# Designing a nanobody against the repressor YcgE

The target is the HTH-type transcriptional repressor YcgE from Bacteroidota.

Target sequence: MPYKEPKIEKLFYSMGEVADMFNINASTIRYWEKHFDHLKPRKNNKGNRQFTQKDLDDLKVIYHLLKERGLTIKGAKSKLKQNKNDVVENTEIVERLQKIKSMLNEVKENL

Starting nanobody, numbered sequentially along the chain: EVQLVESGGGLVQPGRSLTLSCAASGFTSSVDAMGWYRQAPGKQRELVAAILGRRIYYADSVKGRFTISRDNAKNSIYLQMNSLRPEDTALYYCAKTRSIVPYWTREEYYAYWGQGTQVTVSS

Co-folded model of the target and the binder:
């Protein structure tokens, strides 16, 4: 019978793996968890963090704001809160639409 | 829209060195994986080297001879190719994943591709 190589995708990633992927210290990630309420990776029975793909995506946004755009933590939190809570400002609506457009383009390009 | 532009290919004699460069432009993140693929005539495209943060991959056939590096400020990767052999002759492609994914050595996760730069190793 022909052997078929399985496509193996991890469900969870360790703190060490995530720190390696982002090229930052684990202490930095822990510090960001304290400051960004939406970044709450679950912990296993031994208390070790289990990062999902959603957690990686959340971390990527935080990394972008802090390390690529150079915002302070306060500035990044304010930016994220504005996008989440204020749907009546035209500027905020445009930023949300641009984010949605970027995500839809990403999905379209992966089909 | 992400664009990848390779440079540095050419004709070289066996045993010589060559450096490839790839610059990414457009909406891109420094934490996405980037890599070098190559395709020789009549062969499947193969991953040569890739980088994701601190993690680096090399194909066994190039380990010890090739070095990948990344300059996040320039959104660029490089491939230093030493001790070139005729079997390294191929069209070399720069590639980039769409997002941060842990499966950075699997071709299907690479969404963006350059047009390639030819490397020919011959006497």

All structures and binding outcomes described here are computational predictions, not measurements.

## The binding loops and the target's surface

Binding to the target under S99→L/P102→L is predicted to be impaired relative to the starting design, which is the first incumbent. Both mutations put leucine into the binder's CDR3, replacing a small polar residue and a proline that restricts the backbone. Neither design can be placed reliably on the target, so contacts cannot explain the decline.

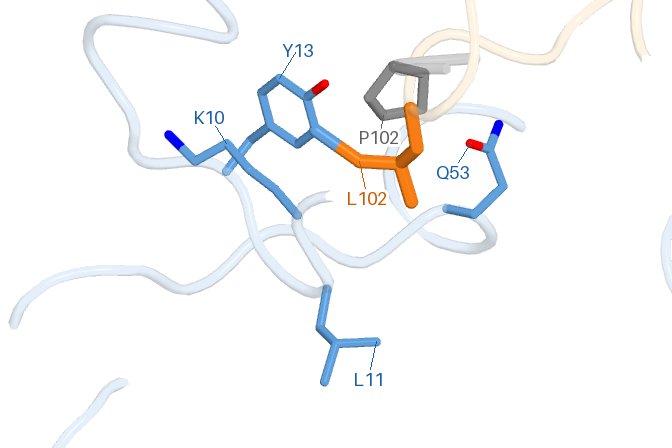
P102→L near target K10, L11, Y13 and Q53, with the old binder overlaid on the new pose, the old side chain gray, the new one orange and target residues blue. Dashes in these pictures mark polar contacts in a single prediction; only those that persist from model to model count as bonds in the text.

Applied to the starting binder, R54→V/I100→S is predicted to be detrimental. The variant removes a positive charge from CDR2 and a hydrophobic side chain from CDR3. Its position on the target is also uncertain, and the effects of the two mutations cannot be separated.

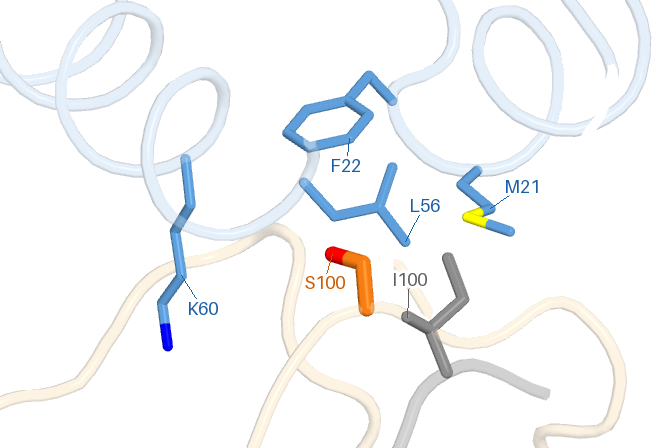
I100→S beside target M21, F22, L56 and K60.

Following V31→W/R106→W, the target is expected to be bound worse than by the incumbent. Tryptophan offers a broad surface for packing, but adding it to both CDR1 and CDR3 yields no well-defined complex to interpret. The starting design stays.

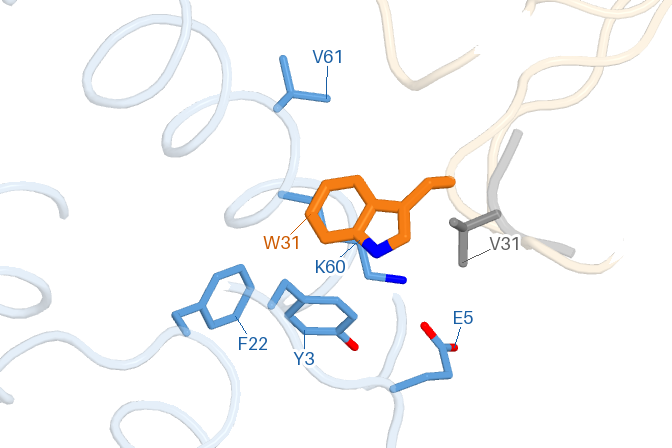
V31→W in overlay, with target Y3, E5, F22, K60 and V61.

Variant I100→V/Y103→G is modelled as roughly affinity-preserving. Unlike the incumbent, it has contacts that can be read: binder V100 rests against target M21 and F22, while binder G103 only grazes target E9. The valine has suitably hydrophobic neighbours, but the pair brings no clear advantage and is not kept.

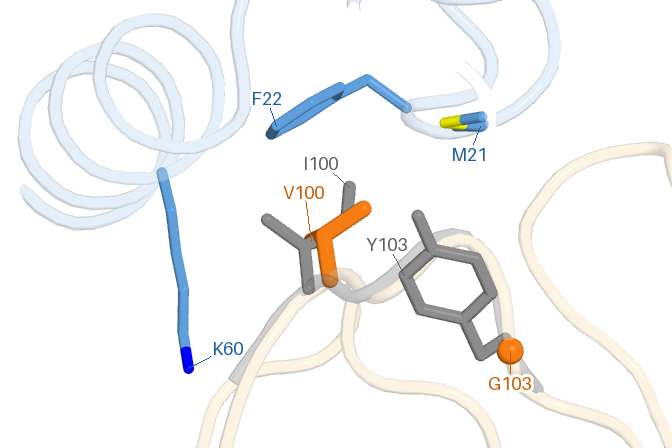
I100→V/Y103→G in overlay, with target M21, F22 and K60.

Predicted binding under R106→S is impaired. This single mutation exchanges a long, positively charged CDR3 side chain for a short neutral one. The result suggests that the arginine is useful, although without a dependable placement no target partner can be assigned to it.

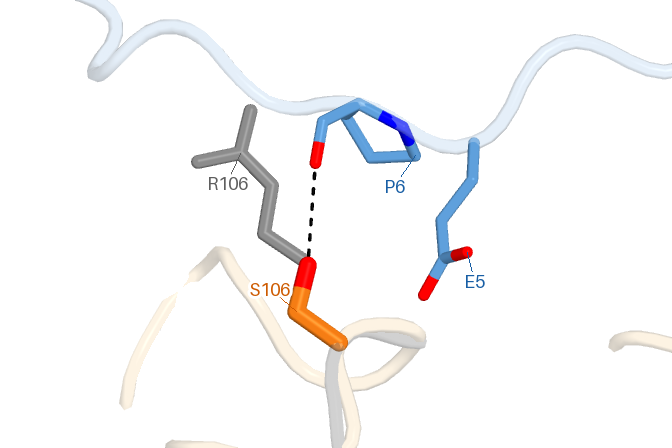
R106→S in overlay, near target E5 and P6.

Applied to the starting binder, I100→F is predicted to be beneficial. Where the isoleucine design has no settled position, binder F100 lies against target M21, F22 and K60. A phenyl ring suits the methionine, the aromatic neighbour and the hydrocarbon stem of the lysine, and it probably anchors CDR3 by covering more of this patch than isoleucine can. The variant becomes the incumbent.

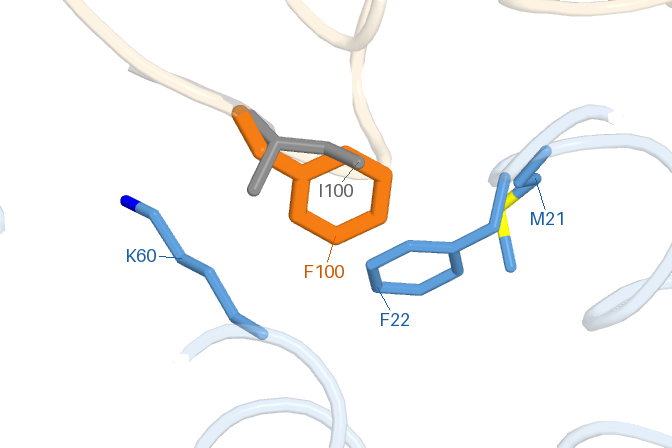
I100→F in overlay, with target M21, F22 and K60.

## The target's N-terminal segment and the helix around Y63

Following W104→F/Y109→K, the target is expected to be bound better than by the incumbent. Neither original CDR3 residue holds a consistent contact. Now binder F104 packs against target Y3 and hydrogen-bonds through its backbone to target E5, while binder K109 forms a salt bridge with target E9, a natural match for this acidic stretch.

Elsewhere, binder S30 gains hydrogen bonds to target E68 and binder V31 meets target K60, although binder R55 stops packing against target D20. Both mutations are carried forward, and neither can take the credit alone.

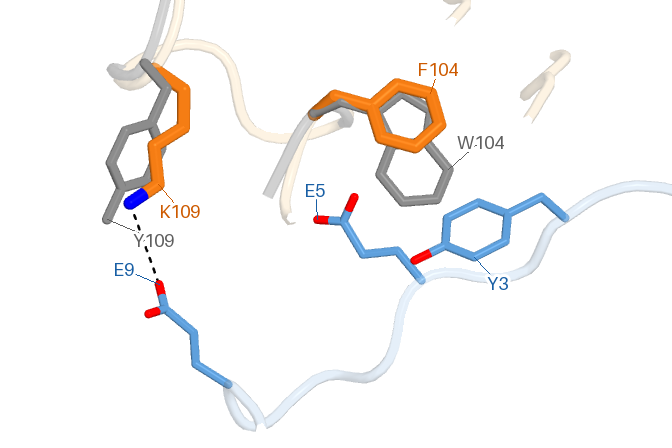
W104→F/Y109→K in overlay, with target Y3, E5 and E9.

Variant S30→V is modelled as affinity-enhancing. In CDR1, the serine's side-chain hydrogen bonds to target Y63 and E68 give way to valine packing against E68, and the backbone bond to that glutamate survives. Binder F100 also gains a backbone hydrogen bond to target Q53, and binder P102 reaches target L56. Closer packing may outweigh polar bonds that must compete with water. The valine joins the incumbent.

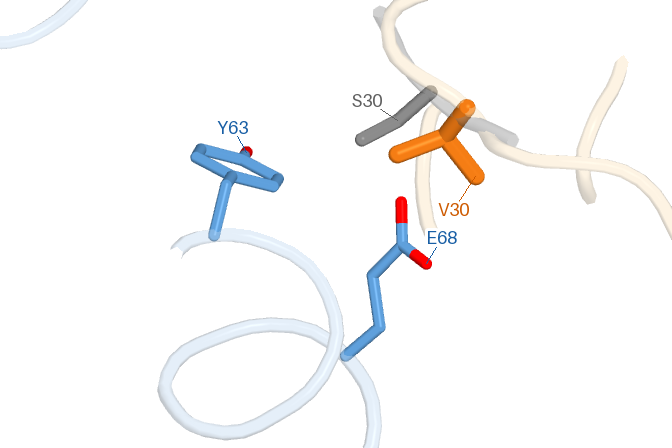
S30→V beside target Y63 and E68.

Binding under F104→I is predicted to improve. Like the phenylalanine, binder I104 sits against target Y3 and makes a backbone hydrogen bond to target E5. These unchanged contacts do not explain the gain, but they show that the site can be occupied without an aromatic ring. The isoleucine is carried forward.

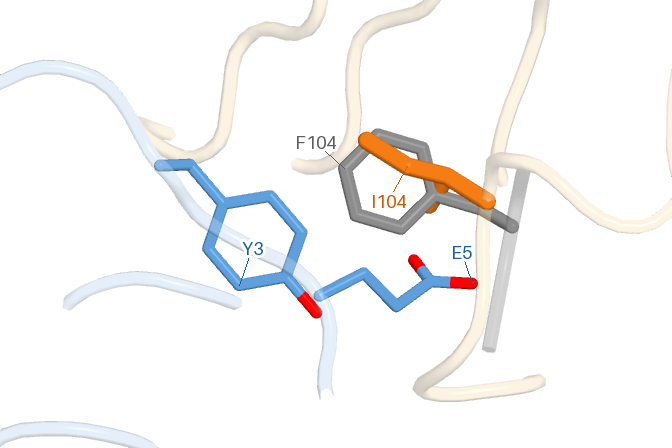
F104→I in overlay, with target Y3 and E5.

Applied to this binder, V31→W is predicted to be strongly detrimental. The CDR1 valine nestles among target F22, K60 and Y63, whereas tryptophan keeps only K60 and Y63. Also lost are the backbone bond from binder V30 to target E68, the salt bridge from binder D32 to target K60, and the backbone bond between binder G53 and target M21. The indole is probably too large for the space and displaces its neighbours, so valine stays.

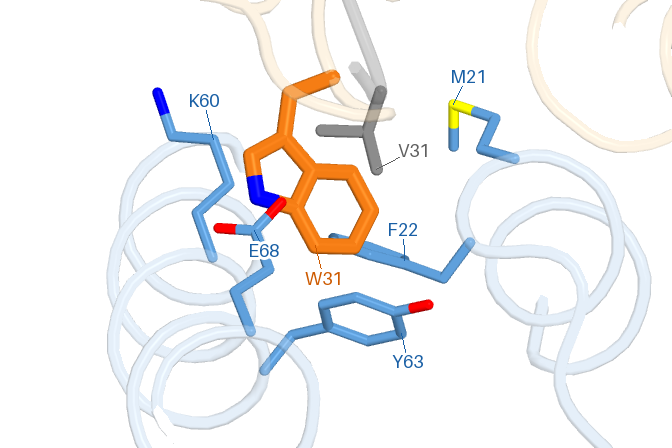
V31→W in overlay, among target M21, F22, K60, Y63 and E68.

## CDR3 near target Y13 and CDR2 near target D20

Following Y103→S/E108→D, the target is expected to be bound far worse than by the incumbent. Binder Y103 packs against target E5, P6, E9 and Y13, and hydrogen-bonds to Y13 and the backbone of target K10. Serine sustains none of this. Binder R55 and I104 also stop packing against target Y3, and I104 loses its backbone bond to target E5.

Binder position 108 has no lasting contact with either side chain. The missing tyrosine is therefore the likelier cause, though this pair does not isolate it.

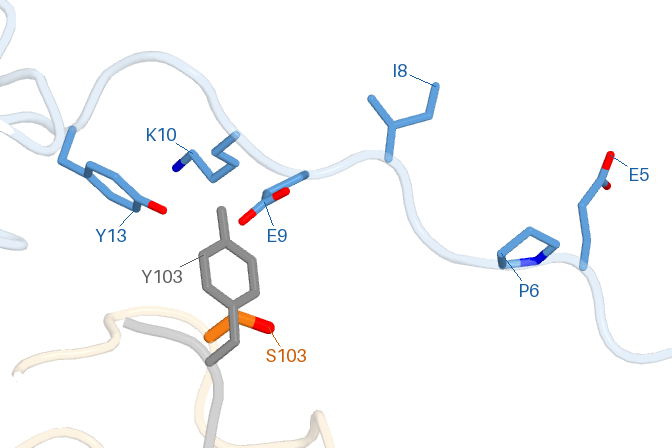
Y103→S with target E5, P6, I8, E9, K10 and Y13.

Variant R54→W/R106→Y is modelled as sharply affinity-lowering. In the incumbent, binder R54 forms a salt bridge with target D20, lies along D20 and N23, and hydrogen-bonds to N23 and the target backbone at A19, D20 and I24. Binder R106 pairs with target E5 and E9 and bonds to the target backbone at P6 and K7.

With the aromatic replacements, the binder can no longer be placed reliably. Neither ring reproduces arginine's charge or its spread of hydrogen-bond donors, which plausibly matters at both sites.

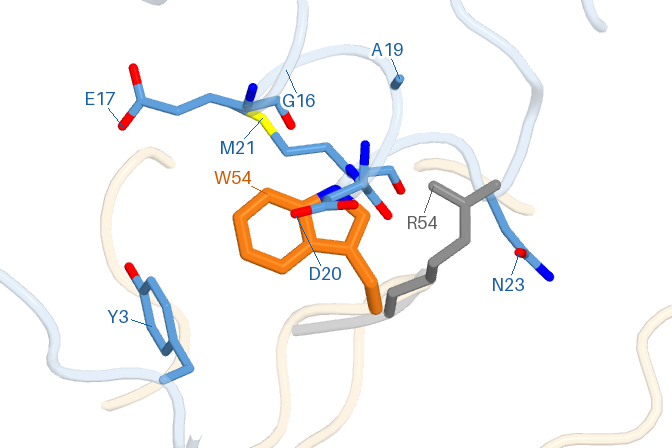
R54→W laid onto the earlier pose, near target E17, A19, D20, M21 and N23.

Predicted binding under G53→S is severely impaired. The CDR2 glycine makes a backbone-to-backbone hydrogen bond with target M21, and serine bonds to that backbone through its side chain instead. Binder R54 loses its backbone pairing with target D20. CDR1 rearranges too: binder F27 meets target K60 and H64, binder V30 shifts its packing from target E68 to Y63, and binder V31 leaves Y63. Even a small side chain seems to hinder the close approach of the two main chains.

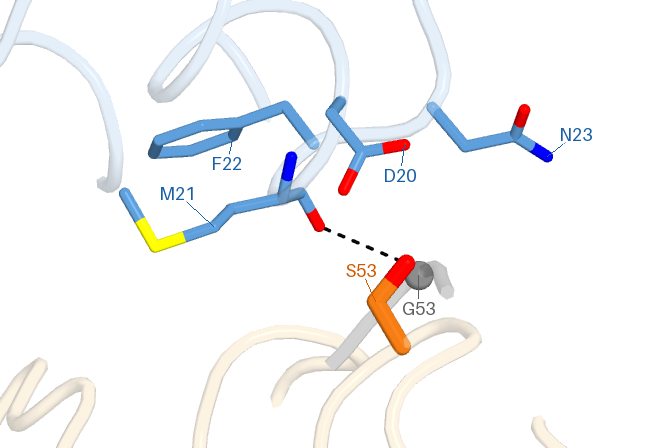
G53→S beside target D20, M21, F22 and N23.

Applied to the incumbent, Y103→L is predicted to be highly detrimental. Leucine still packs against target E5, P6 and E9 and adds I8, but it loses contact with target Y13 and the hydrogen bond to the K10 backbone. The backbone bonds from binder G53 to target M21 and from binder F100 to target Q53 disappear, as does the salt bridge from binder R106 to target E5. Hydrophobic bulk alone appears insufficient where tyrosine supplies both a flat ring and a hydroxyl.

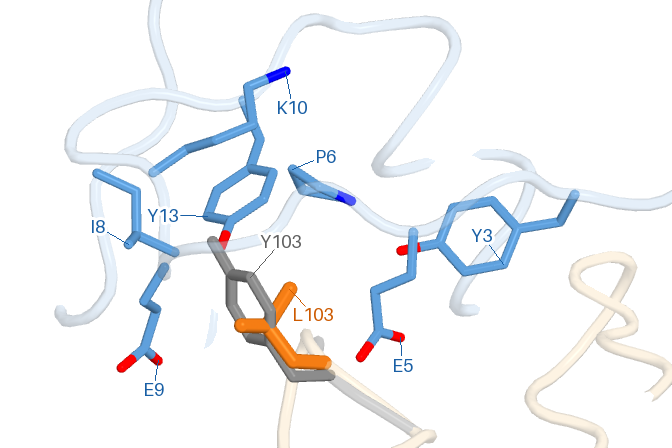
Y103→L with target E5, P6, I8, E9, K10 and Y13.

Following V31→I/R54→G, the target is expected to be bound much more weakly than by the incumbent. Binder I31 keeps the valine's contacts with target F22, K60 and Y63. Binder G54 retains only the backbone pairing with target D20, giving up the arginine's salt bridge, packing and side-chain hydrogen bonds. The contacts point to position 54, although a cost from the larger isoleucine cannot be excluded.

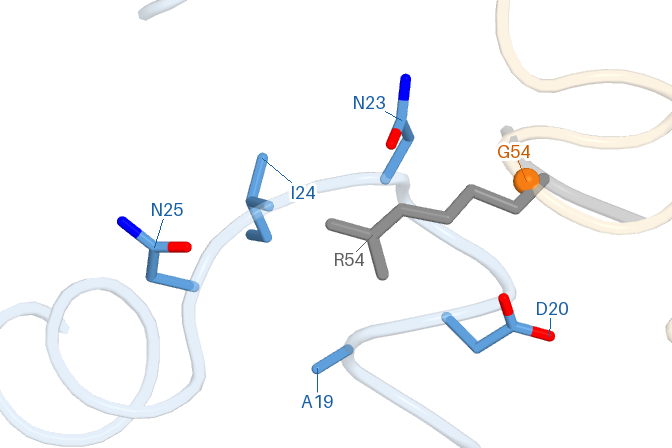
R54→G with target A19, D20, N23, I24 and N25.

Variant R54→Q is modelled as strongly affinity-lowering. Glutamine preserves the packing against target D20 and N23, the backbone pairing with D20 and the hydrogen bond to N23. It lacks the salt bridge and the bonds to the target backbone at A19 and I24. Binder G53 also loses its bond to target M21, and binder P102 leaves target L56. This mutation isolates position 54, and it suggests that a polar side chain falls short without arginine's charge and reach.

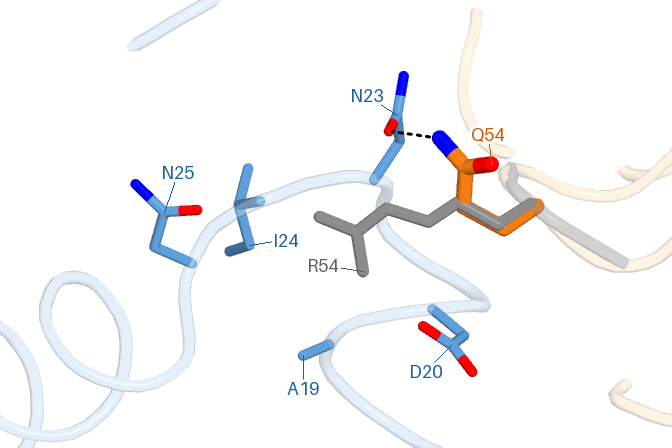
R54→Q with target A19, D20, N23, I24 and N25.

Binding under R55→S is predicted to be greatly impaired. Binder R55 forms a salt bridge with target E17, hydrogen-bonds to target Y3, and rests against Y3 and M21. The serine variant has no trustworthy placement. Serine is probably too short to link the target's N-terminal segment and helix in this way, and it offers the glutamate no opposite charge.

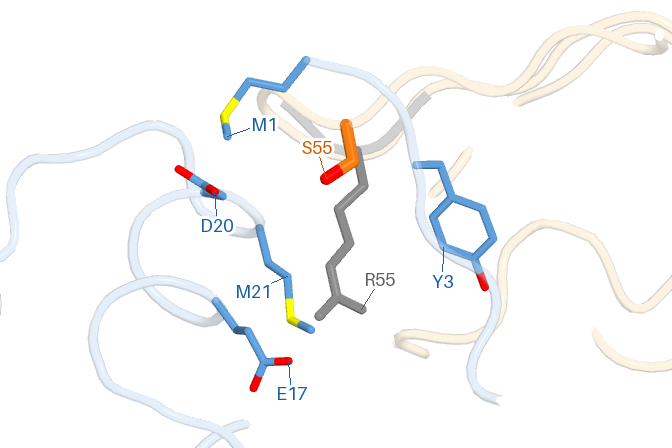
R55→S near target M1, Y3, E17, D20 and M21.

## The surroundings of target K60

Applied to the incumbent, R98→S is predicted to be about neutral. The CDR3 arginine only brushes target K60, and the serine has an equally marginal contact with target E95. Binder T28 gains a backbone hydrogen bond to target H64, while binder S29 loses its bond to target E68. This arginine appears to contribute little to the interface, but replacing it brings no clear gain and the incumbent stands.

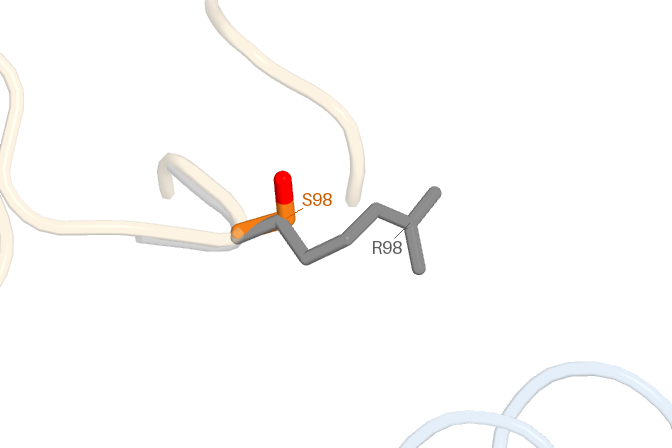
R98→S in overlay, with no target residue close enough to be drawn.

Following S29→R, the target is expected to be bound worse than by the incumbent. The CDR1 serine hydrogen-bonds to target E68, whereas arginine lies against target K60 and brings like charges together. The backbone bonds from binder G53 to target M21 and from binder F100 to target Q53 are lost as well. Repulsion and the missing bonds probably outweigh the new packing, and the serine is retained.

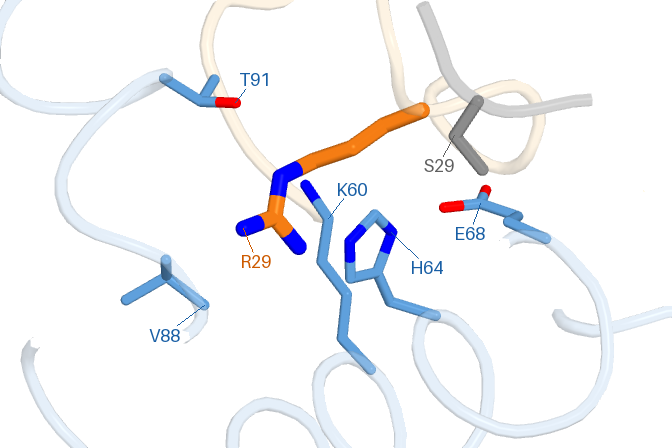
S29→R with target K60, H64, E68, V88 and T91.

## The whole interface

The best design carries S30→V/I100→F/W104→I/Y109→K. It has a confidently modelled interface and is predicted to bind far better than the starting nanobody.

Final sequence: EVQLVESGGGLVQPGRSLTLSCAASGFTSVVDAMGWYRQAPGKQRELVAAILGRRIYYADSVKGRFTISRDNAKNSIYLQMNSLRPEDTALYYCAKTRSFVPYITREEKYAYWGQGTQVTVSS

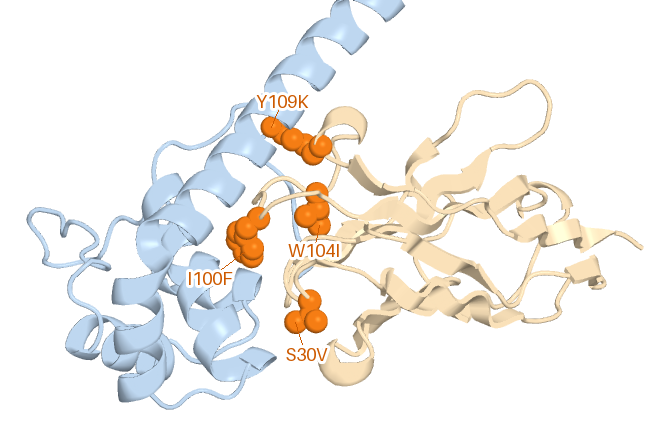
The final complex, with the target pale blue, the binder pale orange and the side chains that differ from the start as orange spheres.

The predictions favor a hydrophobic centre, with binder F100 against target M21, F22, L56 and K60, flanked by binder L52 and P102. In CDR1 they favor compact valines at positions 30 and 31, while binder S29 and D32 supply polar partners for target E68 and K60, respectively.

Around this centre, the preferred binder meets acidic residues with positive charge. CDR2 uses glycine at 53 to approach the target backbone, and arginines at 54 and 55 to reach target D20 and E17. Along the target's N-terminal segment, CDR3 does best with tyrosine at 103, isoleucine at 104 and arginine at 106. Binder T105 adds hydrogen bonds there and K109 a salt bridge, though neither is tested alone.

The predictions argue against tryptophan at binder position 31, even a small side chain at 53, leucine in place of Y103, and a positive charge at 29 beside target K60. They also disfavor neutral replacements for the binder arginines that reach the target's acidic side chains.